Nanobody substitutions at the surface of ClpS

A leucine on a strand of ClpS, the ATP-dependent Clp protease adapter protein from a Deltaproteobacteria bacterium, offers a binder two things at once: a nonpolar side chain to lean on and a backbone to hydrogen bond with. Beside it runs a helix bearing three acidic residues.

Target sequence: MADQTTFKPKTQTKTQLKHPKQYQVLLHNDDFTPREFVVHVLEVVFHKGQEISIQIMWQAHQHGVAVVGSYSLQEAETKVDKVHDMAQHEGYPLMFSLREL

Starting nanobody: QVQLQESGGGLVQAGGSLRLSCAASGSLSRFPNLGWYRQAPGKEREFVAGITFDGITNYADSVKGRFTISRDNDTVYLQMNSLKPEDTAVYYCAANHLVDAWEVEDMRYWGQGTQVTVSS

Structure prediction before any mutation:
């Protein structure tokens, strides 16, 4: 069992960092979402070229997860919300997540 | 737009049990993290239990051994056993997109809450 998660990391806001925090967008594999749909959302939401989108899709298939790109929190959340809305419209369980860098 | 809705709250005597459910307006499969939080009158909202998309669970020390979180694609549950008056609170379902982030401030989506009242 993992340890309790009520620990709050010390968040010091007295000094702004020189650059805003960046977040990786992660694509997760699943057994239901068509490959062409995954490629499509990578192209239209994340603006990846077709060849790169296919590579990312196969990385997720092979490894369970693939890095899509890095963005500010606001941009990453907006893109993830968009792709999740598109997947929901089609009935797919496609999941993207974020990881702080 | 994701909306979360809790159900299953109510009045129960100390030592009793309740099961909370949380449903989303869409599938819960989009969320890497789902959790239960609670807020007693006059206190800060606090973490109760969390579950990752791959089934790893975490619990606040105050509820370990008494509460069990579980999920399916449509619903997350909180089984609450051996309830104490100190468990009286509004219970909230919450979700985010961030891996390994369980602070109240990290949660992006919240339900409206369901009242749990445990009488002596």
């Amino acid at each position: 069992m993992a340890d309790q998660t009520t620990f709050k990391p010390k968040t010091q806001t007295k000094t702004q960092l020189k650059h805003p925090k960046q977040y990786q967008v992660l694509l997760h594999n699943d057994d239901f979402t068509p490959r062409e749909f995954v490629v499509h959302v990578l192209e239209v939401v994340f603006h990846k070229g077709q060849e790169i989108s296919i590579q990312i899709m196969w990385q997720a298939h092979q490894h369970g997860v693939a890095v899509v790109g890095s963005y500010s929190l606001q941009e990453a959340e907006t893109k993830v919300d968009k792709v999740h809305d598109m997947a929901q419209h089609e009935g797919y369980p496609l999941m993207f997540s974020l990881r702080e860098l | 737009q994701v909306q979360l809705q809790e159900s299953g709250g109510g009045l129960v005597q100390a030592g009793g049990s309740l099961r909370l459910s949380c449903a989303a307006s869409g599938s819960l499969s989009r969320f890497p993290n789902l959790g239960w939080y609670r807020q007693a009158p006059g206190k800060e909202r606090e973490f109760v239990a969390g579950i990752t998309f791959d089934g790893i669970t975490n619990y606040a020390d105050s509820v370990k051994g008494r509460f069990t979180i579980s999920r399916d694609n449509d619903t997350v549950y909180l089984q609450m056993n051996s309830l104490k008056p100190e468990d009286t609170a509004v219970y909230y379902c919450a979700a985010n997109h961030l891996v390994d982030a369980w602070e109240v401030e990290d949660m992006r989506y919240w339900g409206q809450g369901t009242q749990v009242t445990v009488s002596s």

Nothing here is measured: the structures are predictions, and every outcome is computed from them. Numbering is sequential along each chain and follows no antibody scheme, and the target leucine is Leu98. Every substitution is made in the binder, on the best design so far, called the template. CDR1, CDR2 and CDR3 are the binder's three recognition loops.

Trial 1. Binder Arg108 in CDR3 forms salt bridges with target Glu77 and Asp81. What does Arg108Tyr do? Result: Predicted affinity is lower. The binder shifts, and the tyrosine only grazes target Tyr23, Leu73 and Glu77. A neutral ring probably cannot replace a positive charge facing two helix carboxylates.

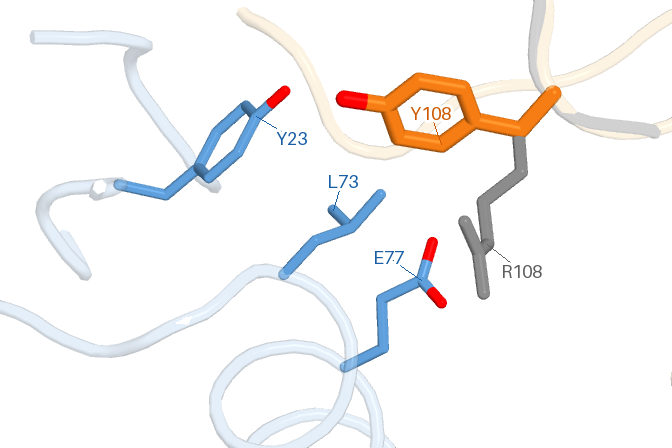
Arg108Tyr near target Tyr23, Leu73 and Glu77, with the old binder laid onto the new pose, the old side chain gray, the new one orange and target residues blue. In every panel, a dashed line is a polar contact in that particular model; the discussion ignores those that don't recur across predictions.

Trial 2. Binder Trp102 and Glu105 in CDR3 make no lasting contact with ClpS. How do Trp102Ile and Glu105Leu fare together? Result: The pair ranks worse. Neither new residue engages the target, though the pose changes and binder Asp100 meets target Arg99. The contacts do not explain the decline.

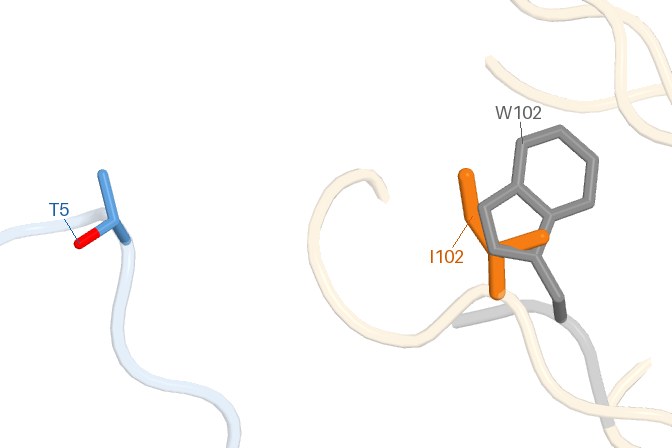
Trp102Ile, shown with target Thr5.

Trial 3. Binder Ser29 in CDR1 brushes target Pro93 and Met95, while Phe53 in CDR2 rests on target His28 and Met95. What follows from Ser29Asp with Phe53Tyr? Result: The ranking is about the same, and the template stays. The aspartate settles against target Pro93, and the tyrosine keeps both of the old ring's partners.

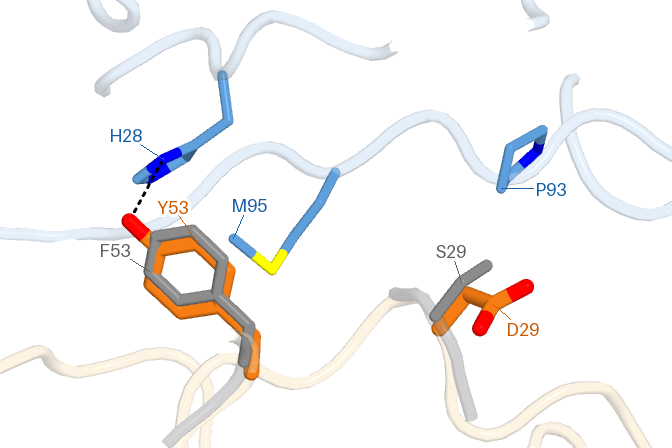
Phe53Tyr and Ser29Asp with target His28, Pro93 and Met95.

Trial 4. In CDR1, Gly26 skims target Gln88, and Arg30 lies against target His84, pairs with Asp85 and hydrogen bonds to Gln88. What about Gly26Gln with Arg30Ser? Result: The combination is expected to hurt. In a shifted pose, both new residues reach target Gln88 and the serine still touches His84, but binder Val99 leaves target Arg99. The lost salt bridge may contribute, although neither substitution is tested alone.

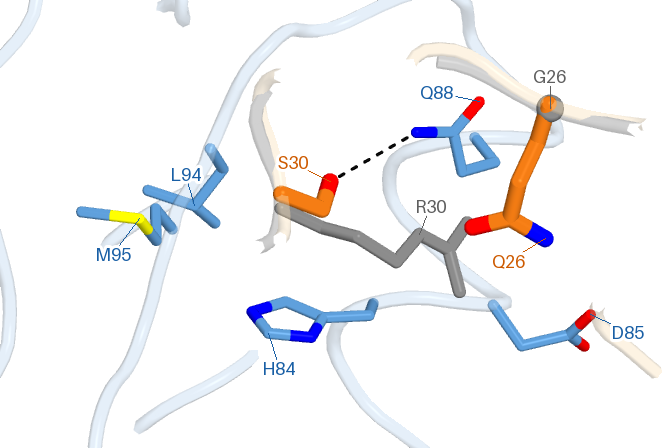
Arg30Ser and Gly26Gln with target His84, Asp85 and Gln88.

Trial 5. Binder Val99 in CDR3 touches target Arg99 and bonds backbone to backbone with target Leu98. How does Val99Phe do alongside Gly26Tyr, next to target Gln88? Result: This design is inferior by the score. The tyrosine lies against target Gln88, while the phenylalanine keeps the backbone bond but loses target Arg99. The binder moves, perhaps to accommodate the added bulk.

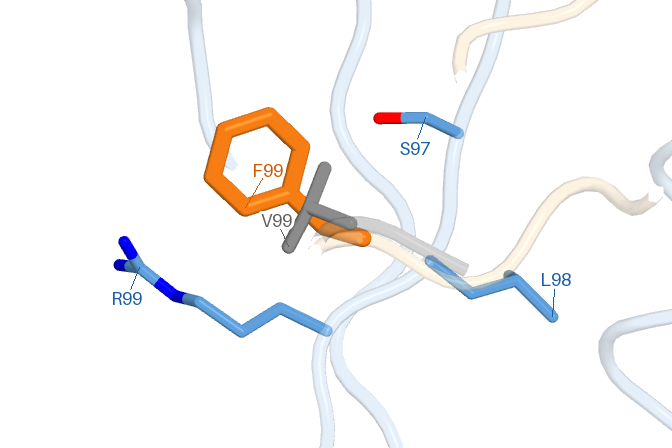
Val99Phe beside target Ser97, Leu98 and Arg99.

Trial 6. Binder His97 in CDR3 contacts target Val80 and Leu98, hydrogen bonding to Asp81 and the Leu98 backbone. What happens with His97Val plus Val99Leu, along the same target strand? Result: Predicted affinity is about level, and neither is kept. Both backbone bonds survive a change of pose, but these positions lose target Val80, Asp81 and Arg99. A new salt bridge from binder Arg30 to target Asp81 may compensate.

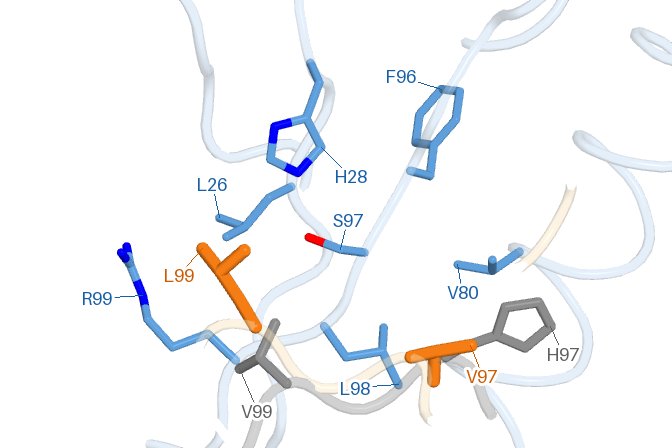
His97Val and Val99Leu with target Val80, Leu98 and Arg99.

Trial 7. What does Phe53Tyr do by itself, where the CDR2 ring meets target His28 and Met95? Result: It ranks about even with the template, which stays. The tyrosine has the same two partners, suggesting that its hydroxyl is tolerated but adds little.

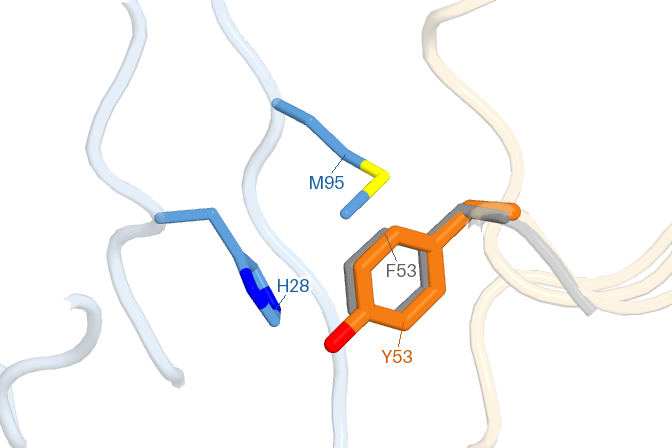
Phe53Tyr with target His28 and Met95.

Trial 8. Binder Arg30 pairs with target Asp85, and binder Arg108 with target Glu77 and Asp81. What is the effect of Arg30Gln with Arg108Val? Result: Predicted affinity is far lower. The binder cannot be placed reliably, so there are no new contacts to read. Removing two positive charges opposite the acidic helix is the likely cause.

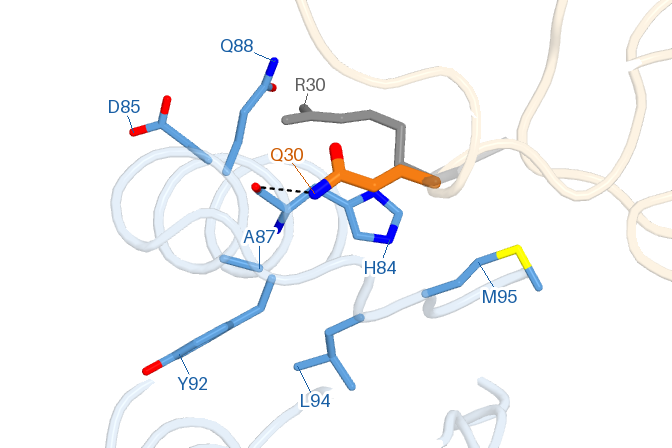
Arg30Gln with target His84, Asp85 and Gln88.

Trial 9. Binder Trp102 has no regular partner on ClpS. How does Trp102Gln compare? Result: It is roughly equal by the score and is not carried forward. The pose changes, but the glutamine finds no steady partner either. The large ring appears dispensable.

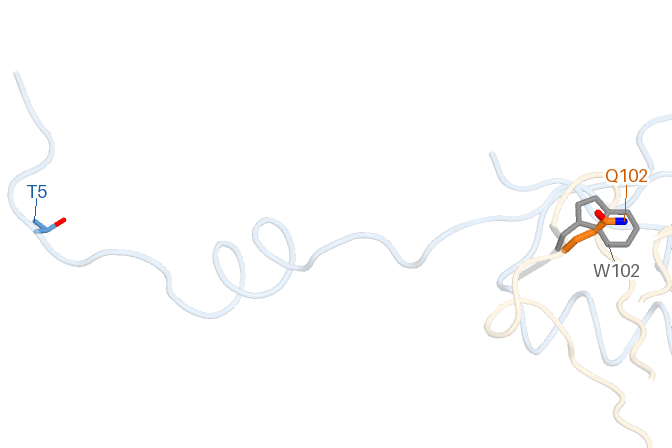
Trp102Gln, shown with target Thr5.

Trial 10. Binder His97 and Val99 both hydrogen bond through their backbones to target Leu98. What comes of His97Arg with Val99Pro? Result: The design ranks far worse, and no trustworthy pose emerges. Proline lacks a backbone NH and restricts the chain, so it may disrupt the pairing with the strand, though this trial cannot separate the two substitutions.

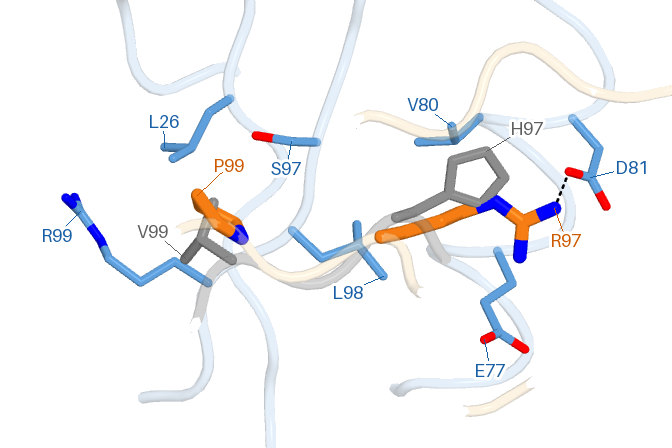
His97Arg and Val99Pro with target Glu77, Asp81 and Leu98.

Trial 11. Binder Leu28 in CDR1 makes no persistent target contact. What does the isomer swap Leu28Ile do? Result: Predicted affinity is higher, and this becomes the template. The isoleucine has no steady contact either, but binder Arg30 gains a salt bridge to target Asp81 and a hydrogen bond to its backbone. Branching nearer the backbone may adjust the shape of CDR1.

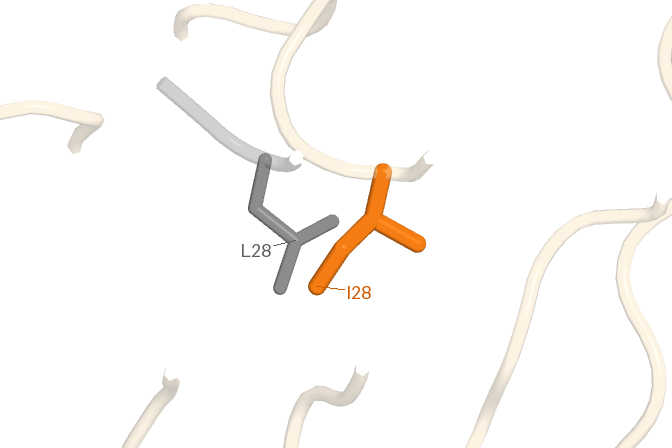
Leu28Ile, with no target residue close enough to draw.

Trial 12. Binder His97 reaches target Val80 and Asp81 and, like binder Val99, bonds to the backbone of target Leu98. How do His97Arg and Val99Glu fare? Result: They rank better, and both enter the template. The arginine forms salt bridges with target Glu77 and Asp81, while the glutamate touches target Leu26 and hydrogen bonds to His28 and Ser97. Both backbone bonds remain, although binder Arg30 and Tyr109 release target Asp81. Either new side chain could supply the gain, and the contrast with trial 10 points to proline as the problem there.

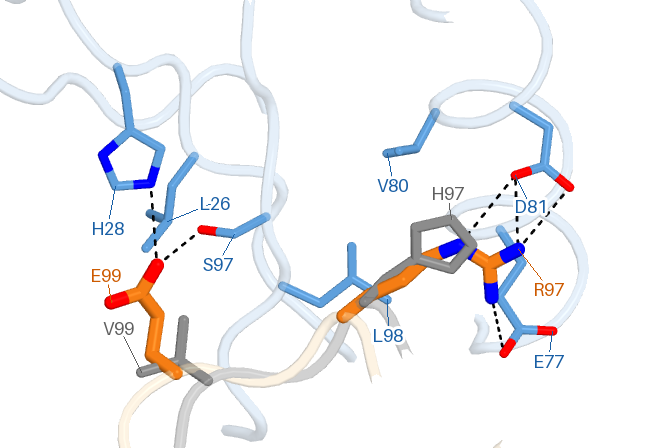
His97Arg and Val99Glu with target His28, Glu77, Asp81, Ser97 and Leu98.

Trial 13. Binder Phe53 still rests on target His28 and Met95. What does Phe53Ile do? Result: It is far inferior by the score. The isoleucine touches the same residues, but the binder shifts. Binder Arg30 trades target Asp85 and Gln88 for Tyr92 and Met95, and binder Arg97 loses its packing against target Glu77. A flat ring may seat the binder in a way that a short, branched side chain cannot.

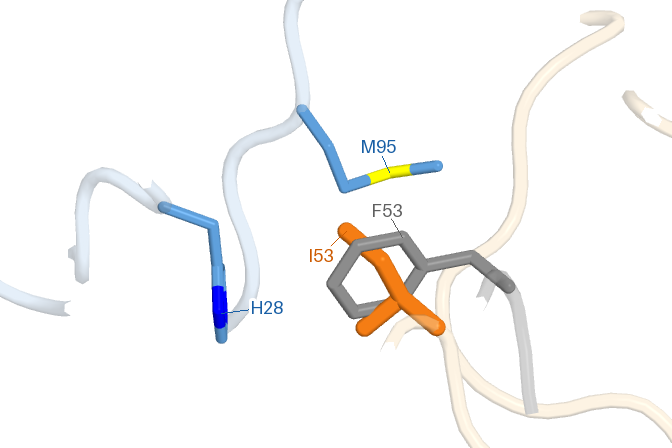
Phe53Ile with target His28 and Met95.

Trial 14. Binder Pro32 in CDR1 sits against target Met95 and Ser97, while Glu105 in CDR3 has no steady partner. What about Pro32Phe with Glu105Gly? Result: The pair is expected to help, and both join the template. The phenylalanine only grazes target Asp81, but the pose changes. Binder Ser27 now hydrogen bonds to target Asp85 and binder Ile28 meets target Asp81 and His84, as binder Arg30 leaves His84 and Asp85. The gain may reflect this reseating of CDR1 or the removal of a negative charge from a binder facing an acidic site.

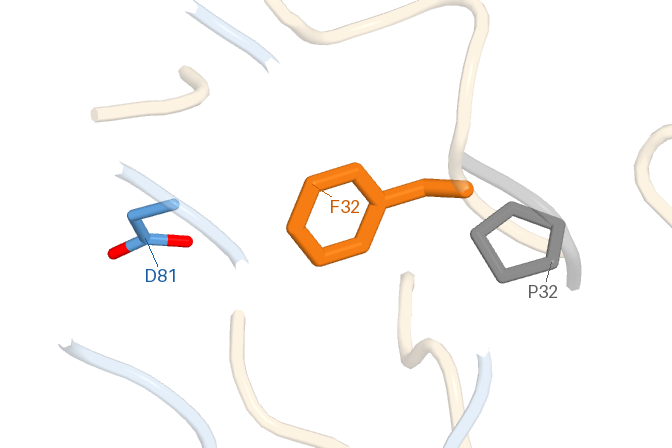
Pro32Phe near target Asp81, with the old binder laid onto the new pose.

Trial 15. Binder Ile28 now lies against target Asp81, His84 and Asp85. How does Ile28Thr compare? Result: Predicted affinity is lower. The threonine touches target Gln88 instead, binder Phe31 loses target His84 and Met95, and binder Arg30 moves onto target His84, Pro93 and Leu94. The smaller, more polar side chain probably holds CDR1 less well against the helix.

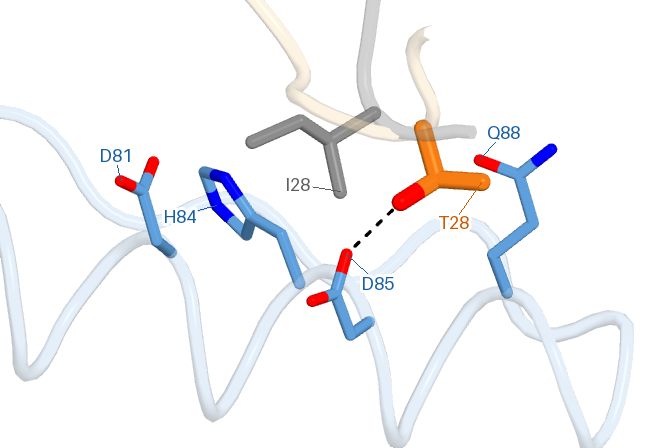
Ile28Thr with target Asp81, His84, Asp85 and Gln88.

Trial 16. Binder Arg97 pairs with target Glu77 and Asp81, hydrogen bonds to His84, and contacts Val80 and Leu98. What follows from Arg97Leu? Result: It is expected to hurt greatly, and the binder's placement becomes uncertain. Leucine can make neither salt bridge. Since valine here is tolerated in trial 6, the reliance on charge may be particular to this later template.

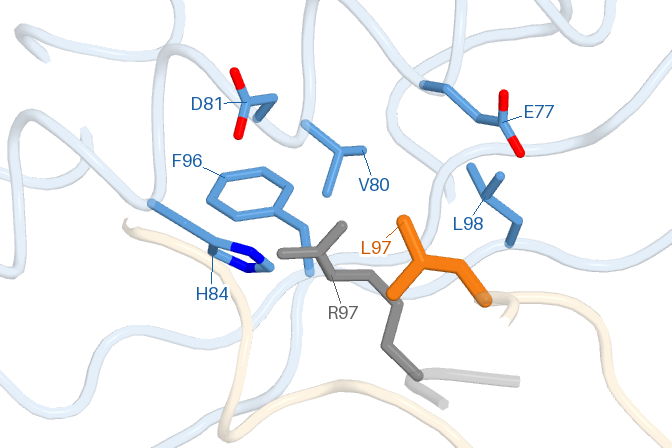
Arg97Leu with target Glu77, Val80, Asp81, His84 and Leu98.

Trial 17. Binder Phe31 in CDR1 leans on target His84 and Met95, and binder Arg108 bridges target Glu77 and Asp81. What do Phe31Leu and Arg108Thr do together? Result: The design ranks far worse, with no dependable pose. Losing the charge probably matters, as trial 1 suggests, while the cost of losing the ring cannot be separated out.

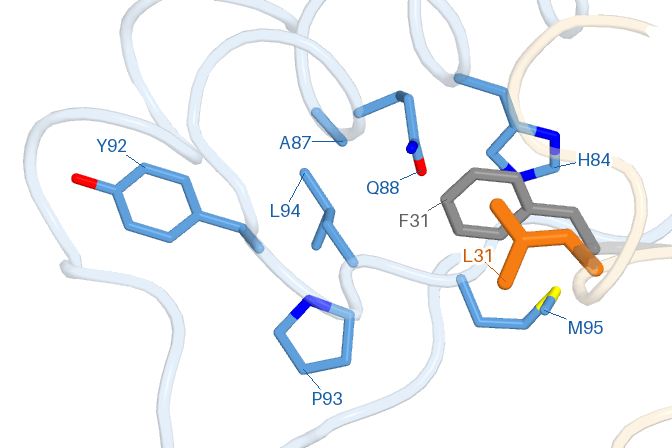
Phe31Leu near target His84 and Met95, with the variant laid onto the earlier design's pose.

Trial 18. Binder Phe53 now touches only target Met95, while binder Arg97 spans the target's helix and strand. How does Phe53Met fare with Arg97Leu? Result: Predicted affinity is lower. The methionine keeps target Met95, and the leucine keeps target Val80 and the backbone bond but has no salt bridges. In a shifted pose, binder Arg30 returns to target His84 and Asp85 as binder Ser27 and Ile28 lose helix contacts. The drop is smaller than with Arg97Leu alone, so the flexible methionine may allow an alternative fit.

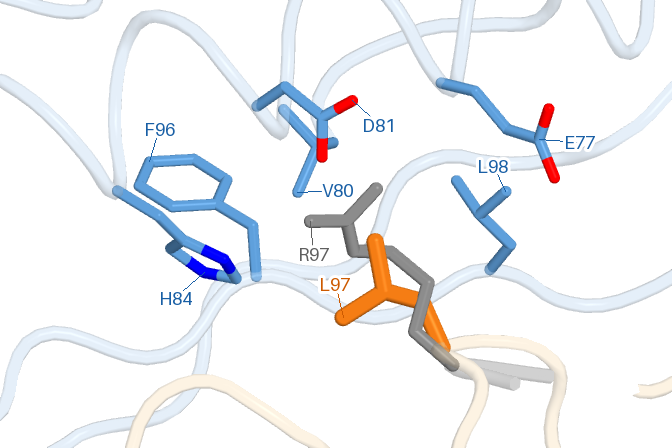
Arg97Leu with target Glu77, Val80, Asp81 and Leu98.

Trial 19. Binder Ser27 in CDR1 hydrogen bonds to target Asp85, and the binder's own Leu98 in CDR3 nestles against target Tyr23 and Leu98. What happens with Ser27Leu and Leu98Tyr? Result: The pair is far inferior by the score, and the complex cannot be modelled with confidence. A lost hydrogen bond, crowding by the larger ring, or both could be responsible.

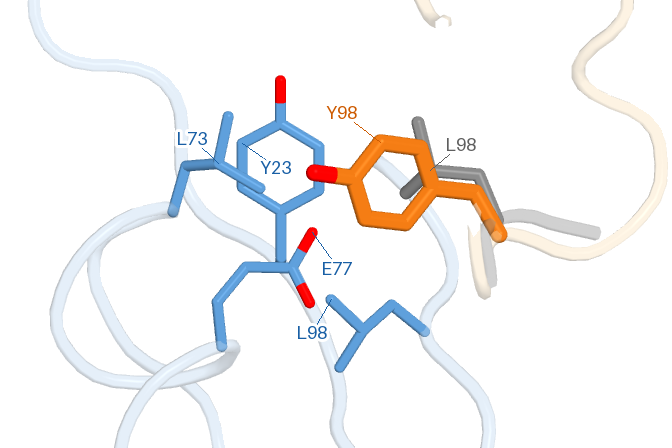
Leu98Tyr near target Tyr23, Leu73, Glu77 and Leu98, with the variant laid onto the earlier design's pose.

The best design is the template from trial 14, carrying Leu28Ile, Pro32Phe, His97Arg, Val99Glu and Glu105Gly. It ranks far better than the start, and its interface is predicted with confidence.

Final nanobody: QVQLQESGGGLVQAGGSLRLSCAASGSISRFFNLGWYRQAPGKEREFVAGITFDGITNYADSVKGRFTISRDNDTVYLQMNSLKPEDTAVYYCAANRLEDAWEVGDMRYWGQGTQVTVSS

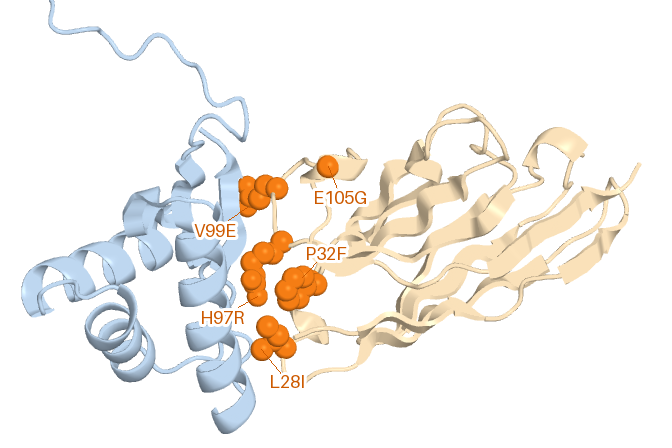
The whole final complex, with the target pale blue, the binder pale orange and side chains that differ from the start as orange spheres.

What does ClpS want from a binder? The predictions favor positive charge opposite target Glu77 and Asp81, supplied by binder Arg97 and Arg108. They also favor a CDR3 whose positions 97 and 99 pair with the backbone of target Leu98. Between them, a leucine covers target Tyr23 and Leu98, and binder Glu99 adds hydrogen bonds to target His28 and Ser97.

In CDR1, the favored arrangement puts binder Ile28 against the helix, polar Ser27 and Arg30 toward target Asp85 and Gln88, and the ring of binder Phe31 on target His84 and Met95. In CDR2, position 53 does best with phenylalanine or tyrosine beside target Met95.

The predictions argue against neutral replacements for the two CDR3 arginines, isoleucine at 53 and threonine at 28. On the weaker evidence of paired substitutions, they also discourage proline at 99 and the combination of leucine at 27 with tyrosine at 98.